# Designing a minibinder for an archaeal ribonuclease P protein

The target is ribonuclease P protein component 2 from a Candidatus Woesearchaeota archaeon.

Target sequence: MQKKTKIKVLTPTLREKKRYLVYSVDYFGNKASESLKLKNTMNKGLLDFLGTFGYASAGVMFIKGSGKKGILRVDRKHVDHVRTSLMTVKKIDSKDITIRCLGLSGSVNKANQIYESI

Starting binder sequence: SLARRALRRFRREFEAAIEEELRNFYVYRDGGDDDDEEETAETFERKMRSIMREHLRRYAERLGVDLD

Co-folded model of the target and the binder:
Amino acid sequence: MQKKTKIKVLTPTLREKKRYLVYSVDYFGNKASESLKLKNTMNKGLLDFLGTFGYASAGVMFIKGSGKKGILRVDRKHVDHVRTSLMTVKKIDSKDITIRCLGLSGSVNKANQIYESI
Amino acid sequence: SLARRALRRFRREFEAAIEEELRNFYVYRDGGDDDDEEETAETFERKMRSIMREHLRRYAERLGVDLD
Repeated sequence: MQKKTKIKVLTPTLREKKRYLVYSVDYFGNKASESLKLKNTMNKGLLDFLGTFGYASAGVMFIKGSGKKGILRVDRKHVDHVRTSLMTVKKIDSKDITIRCLGLSGSVNKANQIYESI
Repeated sequence: SLARRALRRFRREFEAAIEEELRNFYVYRDGGDDDDEEETAETFERKMRSIMREHLRRYAERLGVDLD
């Protein structure tokens, strides 16, 4: 039996869907880096992995964060590429780190709830 | 060759990172929206491995070696 699927008509404005990615950084007991240092390290990793066109296409915006956690806004179509890119970021200033993606939401309000809970 | 050893190590590190992420996989998505495909660990793993392979292909091209 074939399931009926609603097909939404997409307008240009409806095609720009964003997702909010909540991340945390594990420093393995070491002192956390400053927010700006982490942001720069993440941006370099994103650029290295995605390339110039990939990075521009992903629409990455840093919404908020510290050196320990944050929220990125990303184009829906590129969320998986961004998540994968962050997995490759393993060092900041010679300290080992791991960036963990803890939540993904289309709502900034829900992303903020996750952010506050970690 | 040195280039091939670097490529194999890089691949192994990627695979280890994927396995770690899958062990800690979370499925939260704010989406009762019909536009979004529901993500499972299986679909996430498939997507991540596809992205990894494309990245490794680009890396191999820069090093001038074939991807094994």

Every structure and binding outcome here comes from computation, not from experimental measurement.

Trial 1. Once N24Y is introduced, binding is expected to stay about level with that of the starting design. The binder's N24 sits in a loop and only grazes target R100. The variant cannot be placed on the target with confidence, so what the tyrosine touches is unknown. The starting design remains the current lead.

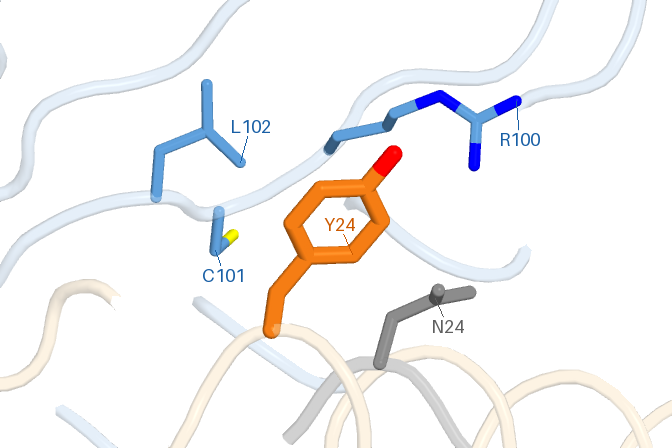
N24Y near target R100, C101 and L102, with the old side chain in gray, the new one in orange and target residues in blue. Each close-up shows one of several predicted models, with close polar atoms joined by dashes; the description keeps to bonds found in a majority of the models.

Trial 2. With R29V/K47Y, the binder is predicted to bind less tightly. In the current lead, R29 on the binder's first strand lies near the like charge of target R83, while K47 in the second helix forms a salt bridge with target D80. Tyrosine cannot make that salt bridge, which may outweigh any relief from removing the arginine. The variant's pose is uncertain, however, and the two effects cannot be separated. Neither substitution is kept.

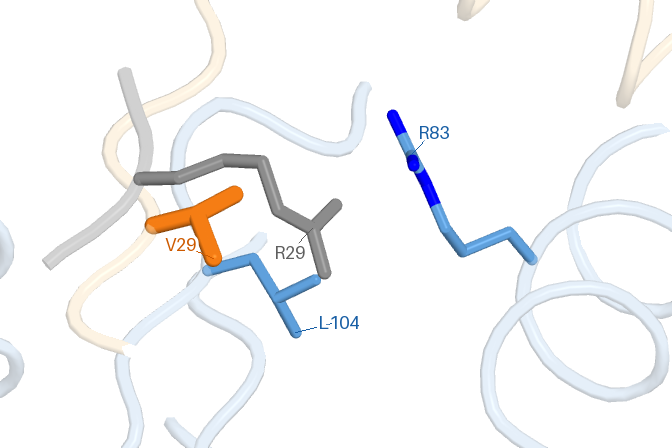
R29V, shown with target R83 and L104.

Trial 3. Following E21Q, predicted binding is greatly enhanced. E21, in the binder's first helix, rests against target M87. Glutamine keeps that contact, adds a hydrogen bond to the backbone of target I99, and bonds through its own backbone to target R100. Unlike glutamate, its amide can donate a hydrogen bond, and it brings no charge against the methionine, which probably explains the gain. The pose also shifts: binder F14 reaches M87 and binder E20 reaches target T98, while the salt bridge from binder K47 to D80 is lost. This variant becomes the current lead.

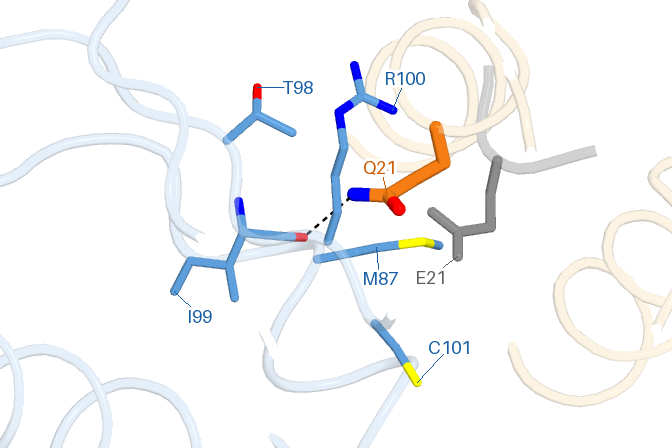
E21Q, shown with target M87, T98, I99, R100 and C101.

Trial 4. For K47E/I51E, predicted binding deteriorates sharply relative to the current lead. Both positions are in the binder's second helix, where K47 now lies near target R83 and I51 nestles among target F49, D80, H81 and T84. Glutamate at 47 might suit the arginine, but at 51 it would press a negative charge against an aromatic ring and an aspartate. That is a plausible cause, though neither substitution is isolated and no reliable pose emerges. Both are dropped.

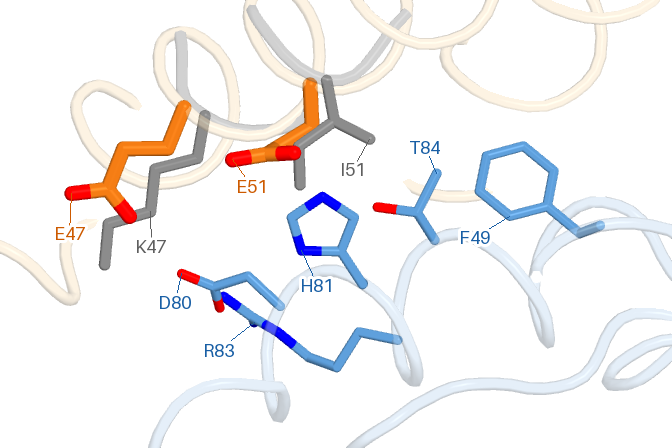
I51E and K47E with target F49, D80, H81, R83 and T84, the variant laid onto the earlier design's pose.

Trial 5. Once R29L/I51V is introduced, binding is expected to increase. Binder R29 has mixed surroundings: a salt bridge to target D80, a like charge in target R83, and packing against target L104. Leucine gives up both charge interactions and keeps the nonpolar one. V51 touches the same target residues as isoleucine with a smaller side chain, and binder K47 regains contact with D80. Either substitution could be responsible, and both enter the current lead.

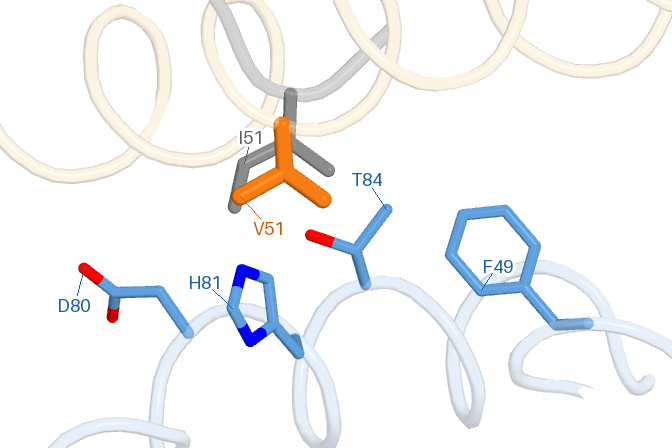
I51V, shown with target F49, D80, H81 and T84.

Trial 6. With T43V, the binder is predicted to bind about as tightly. Position 43, in its second helix, has no lasting target contact as either threonine or valine. Elsewhere, binder A17 meets target M87 and binder E13 loses a backbone hydrogen bond to target K90, a reminder that contacts can shuffle with little net effect. The current lead stands.

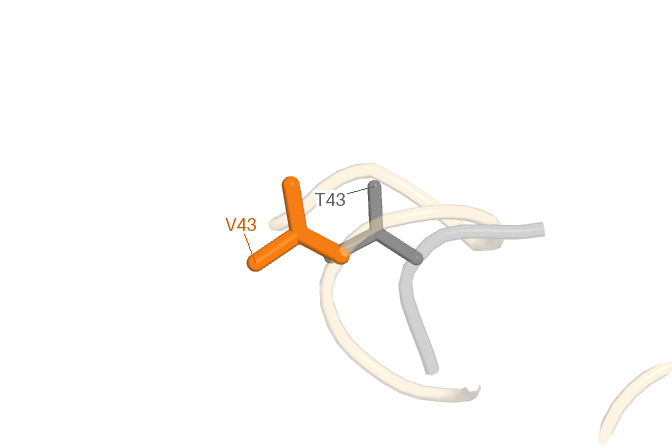
T43V, with no target residue close enough to be drawn.

Trial 7. Following N24Y/Y26M, predicted binding is greatly reduced. Both residues lie in the loop before the binder's first strand. Y24 leans on target R100 where asparagine had no lasting contact, and M26 packs against target L102 where tyrosine only brushed C101 and L102. These additions do not explain the decline, though binder F14 losing target M87 may contribute. N24Y alone was neutral, but on the starting design, so Y26M cannot take all the blame. Neither is kept.

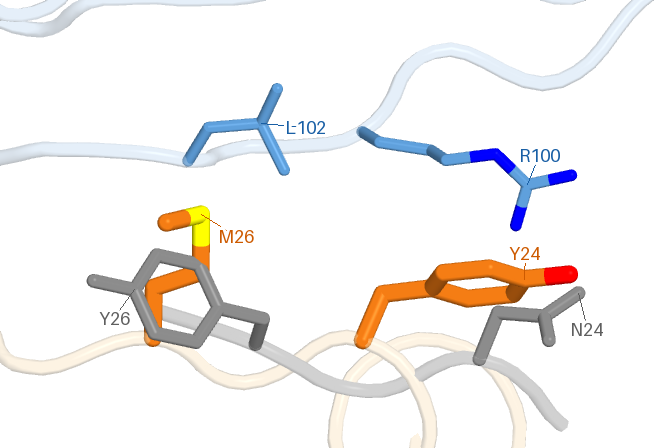
Y26M and N24Y, shown with target R100 and L102.

Trial 8. For L29W, predicted binding deteriorates. Tryptophan on the binder's first strand contacts target L104, just as leucine does, so its larger ring finds no new partner. Nearby, binder V27 slips from target C101 to L102. The extra bulk may disturb how this segment lies on the target, and leucine stays.

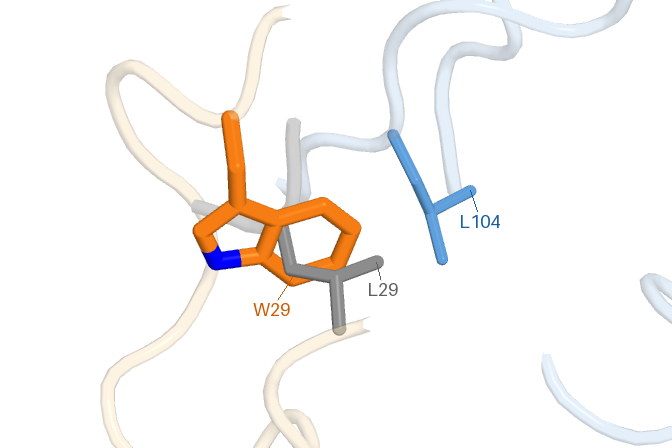
L29W, shown with target L104.

Trial 9. Once M48Y is introduced, binding is expected to decrease steeply. M48, in the binder's second helix, stretches across target D80, R83, T84 and M87, whereas tyrosine reaches only T84 and M87. The pose shifts, and in the first helix F10 leaves target F49 and F14 leaves M87. A flexible methionine probably follows this surface in a way that a rigid ring cannot. The substitution is discarded.

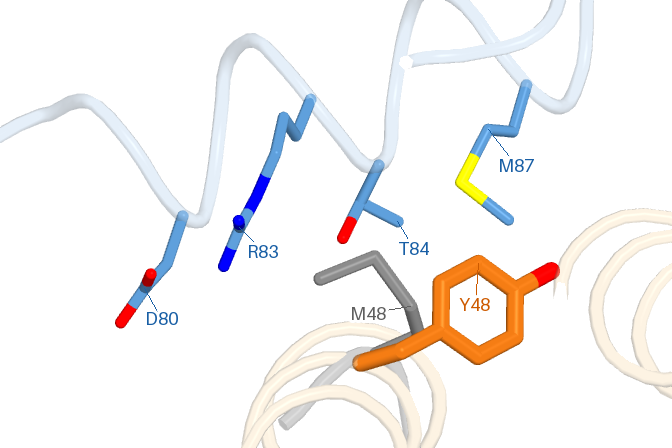
M48Y, shown with target D80, R83, T84 and M87.

Trial 10. With G31V, predicted binding appears about as tight as before. The binder's loop glycine has no lasting target contact, while valine touches target R19, L104 and S105, and neighboring binder D30 gains hydrogen bonds to target S105 and G106. The contacts do not explain why this brings no benefit, although valine might strain a loop that suits glycine. The current lead is unchanged.

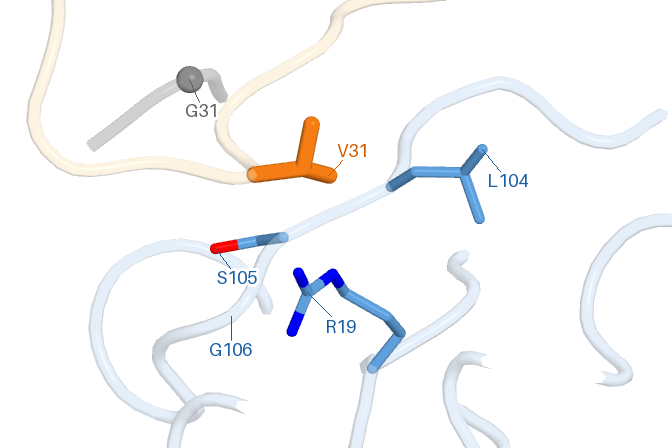
G31V, shown with target R19, L104, S105 and G106.

Trial 11. Following Y26M/V27K, predicted binding is much reduced. In the binder's loop, M26 again meets target L102 in place of tyrosine's glancing contact. V27 packs against target C101, but lysine finds no stable partner, and binder E20 loses its packing against target F28 and T98. Trading a compact nonpolar group for a long charged one may loosen this region, but Y26M could also contribute. Both are dropped.

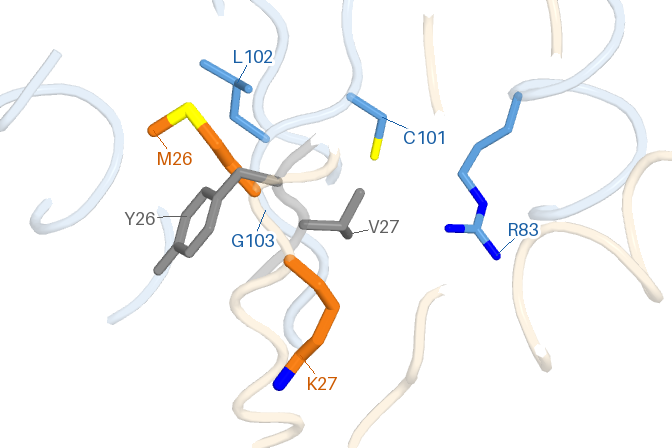
V27K and Y26M, shown with target R83, C101, L102 and G103.

Trial 12. For R4Q/N24Y, predicted binding deteriorates markedly. Position 4, early in the binder's first helix, stays clear of the target with either side chain. Y24 again adds contact with target R100, while binder F10 loses target F49. The contacts offer no clear cause. Both variants that put Y24 on this lead are predicted to fare badly, which casts suspicion on it, but each has a second substitution. The current lead stands.

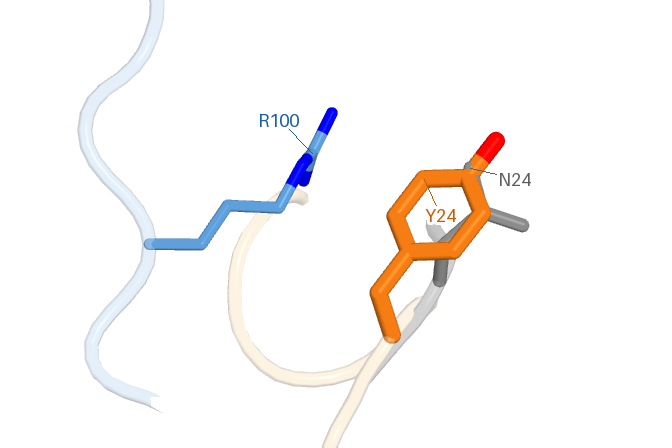
N24Y, shown with target R100.

Trial 13. Once V65I is introduced, binding is expected to stay roughly level. This loop position near the binder's C-terminus makes no lasting target contact before or after, so the extra carbon has nothing on the target to pack against. Valine is retained.

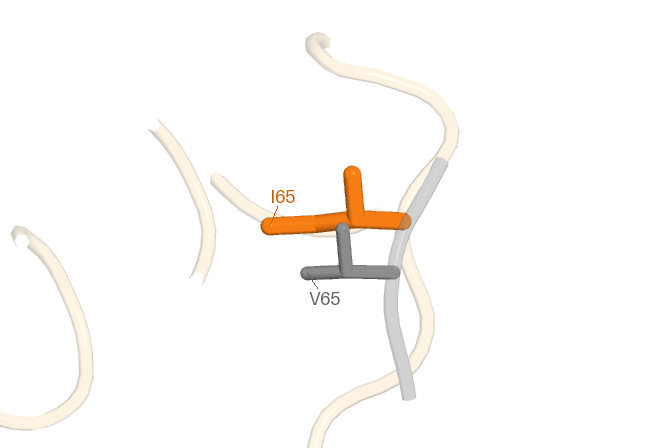
V65I, with no target residue close enough to be drawn.

Trial 14. With V27K/G31V, the binder is predicted to bind far less tightly. Lysine at binder position 27 again gives up valine's contact with target C101, and binder E20 again loses target F28. V31 adds a backbone hydrogen bond to target L104 that glycine lacked. Because G31V alone was neutral on this same lead, V27K is the likelier cause, consistent with trial 11. Neither is carried forward.

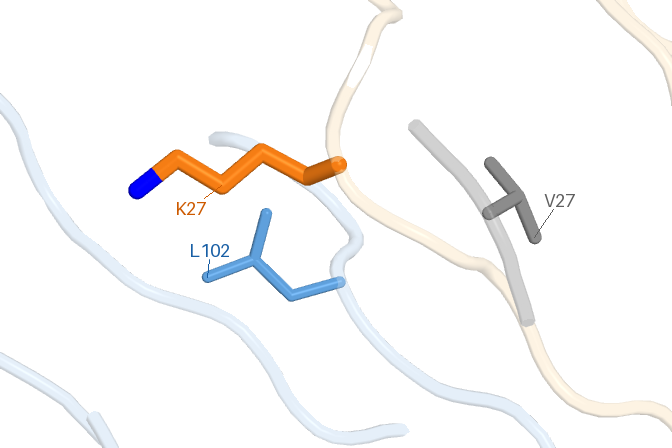
V27K with target L102, the old binder laid onto the new pose.

Trial 15. Following Y59E, predicted binding is enhanced. Y59, late in the binder's second helix, only skims target D48 and F49, and glutamate makes no lasting contact at all. The gains come elsewhere: binder H55 hydrogen-bonds to the backbone of target F49, binder M52 meets target T84, and binder F10 meets target T88. Removing a bulky ring from the rim may let the helices settle more closely. This variant becomes the current lead.

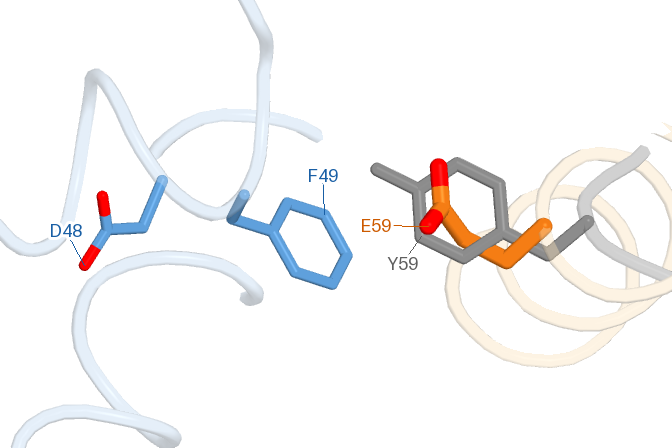
Y59E, shown with target D48 and F49.

Trial 16. For G32M, predicted binding persists essentially unchanged. Neither glycine nor methionine at this binder loop position holds on to the target. Binder D36 loses its salt bridge to target K110 at no evident cost, suggesting that this pairing is dispensable. Glycine stays.

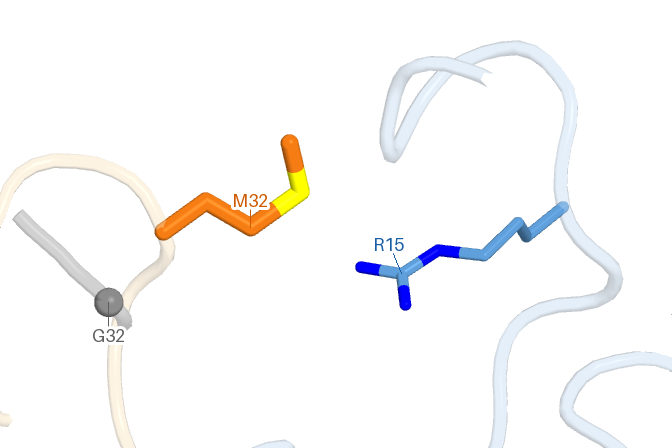
G32M, shown with target R15.

Trial 17. Once E39D is introduced, binding is expected to decrease. Both acids form a salt bridge from the binder's loop to target R83, but aspartate is one carbon shorter. Binder Y28 loses a backbone hydrogen bond to target L104 and its packing against target K110, and binder Q21 loses its backbone bond to target R100. Keeping the salt bridge with a shorter reach may pull the binder out of position. Glutamate is retained.

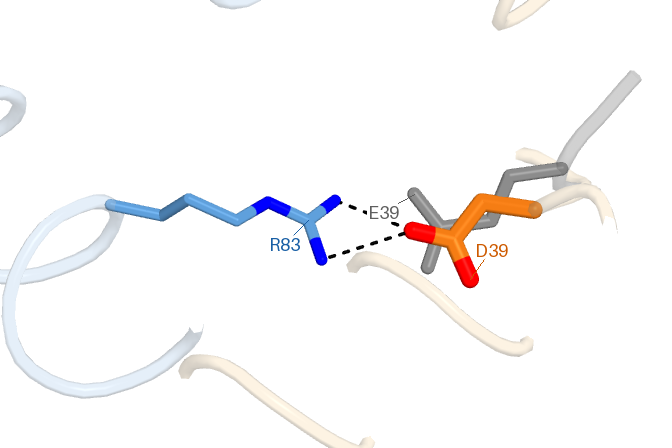
E39D, shown with target R83.

The best design overall is the lead from trial 15, carrying E21Q/R29L/I51V/Y59E. It is predicted to bind far better than the starting design, and its interface is modelled with confidence.

Final binder sequence: SLARRALRRFRREFEAAIEEQLRNFYVYLDGGDDDDEEETAETFERKMRSVMREHLRREAERLGVDLD

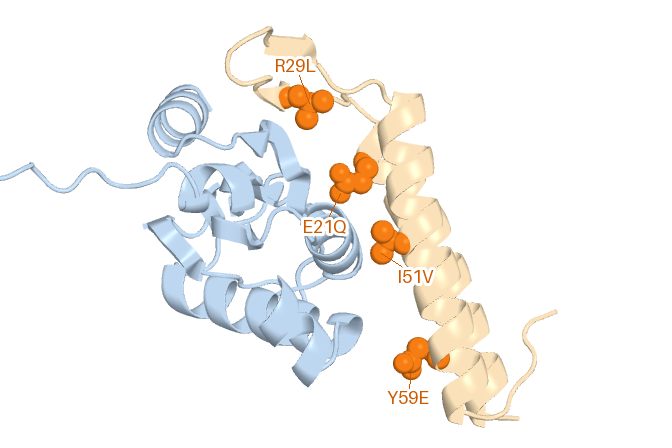
The whole final complex, with the target in pale blue, the binder in pale orange and the side chains that differ from the start as orange spheres.

The predictions favor a binder that covers target F49, T84, M87 and T88 with nonpolar side chains, here F10, F14, I18, M48, V51 and M52, with H55 bonding to the backbone of F49. Binder position 48 prefers flexible methionine to tyrosine, and position 51 accommodates a small branched residue. The clearest single gain is a neutral amide at binder position 21, able to bond to the backbone of target I99.

Along the target's strand, the models pair the backbones of binder Y28 and D30 with L102 and L104, and favor compact nonpolar residues alongside: valine at 27 and leucine at 29. Target R100 and R83 take salt bridges from binder E20 and E39, with glutamate preferred to aspartate at 39. At the rim, binder position 59 does better with glutamate than with tyrosine.

The predictions argue against bulky rings at binder positions 29 and 48, lysine at 27 and, less certainly, negative charge at 51 or the changes tried at 24 and 26. The single substitutions at 31, 32, 43 and 65 bring no predicted gain, even when they add contacts.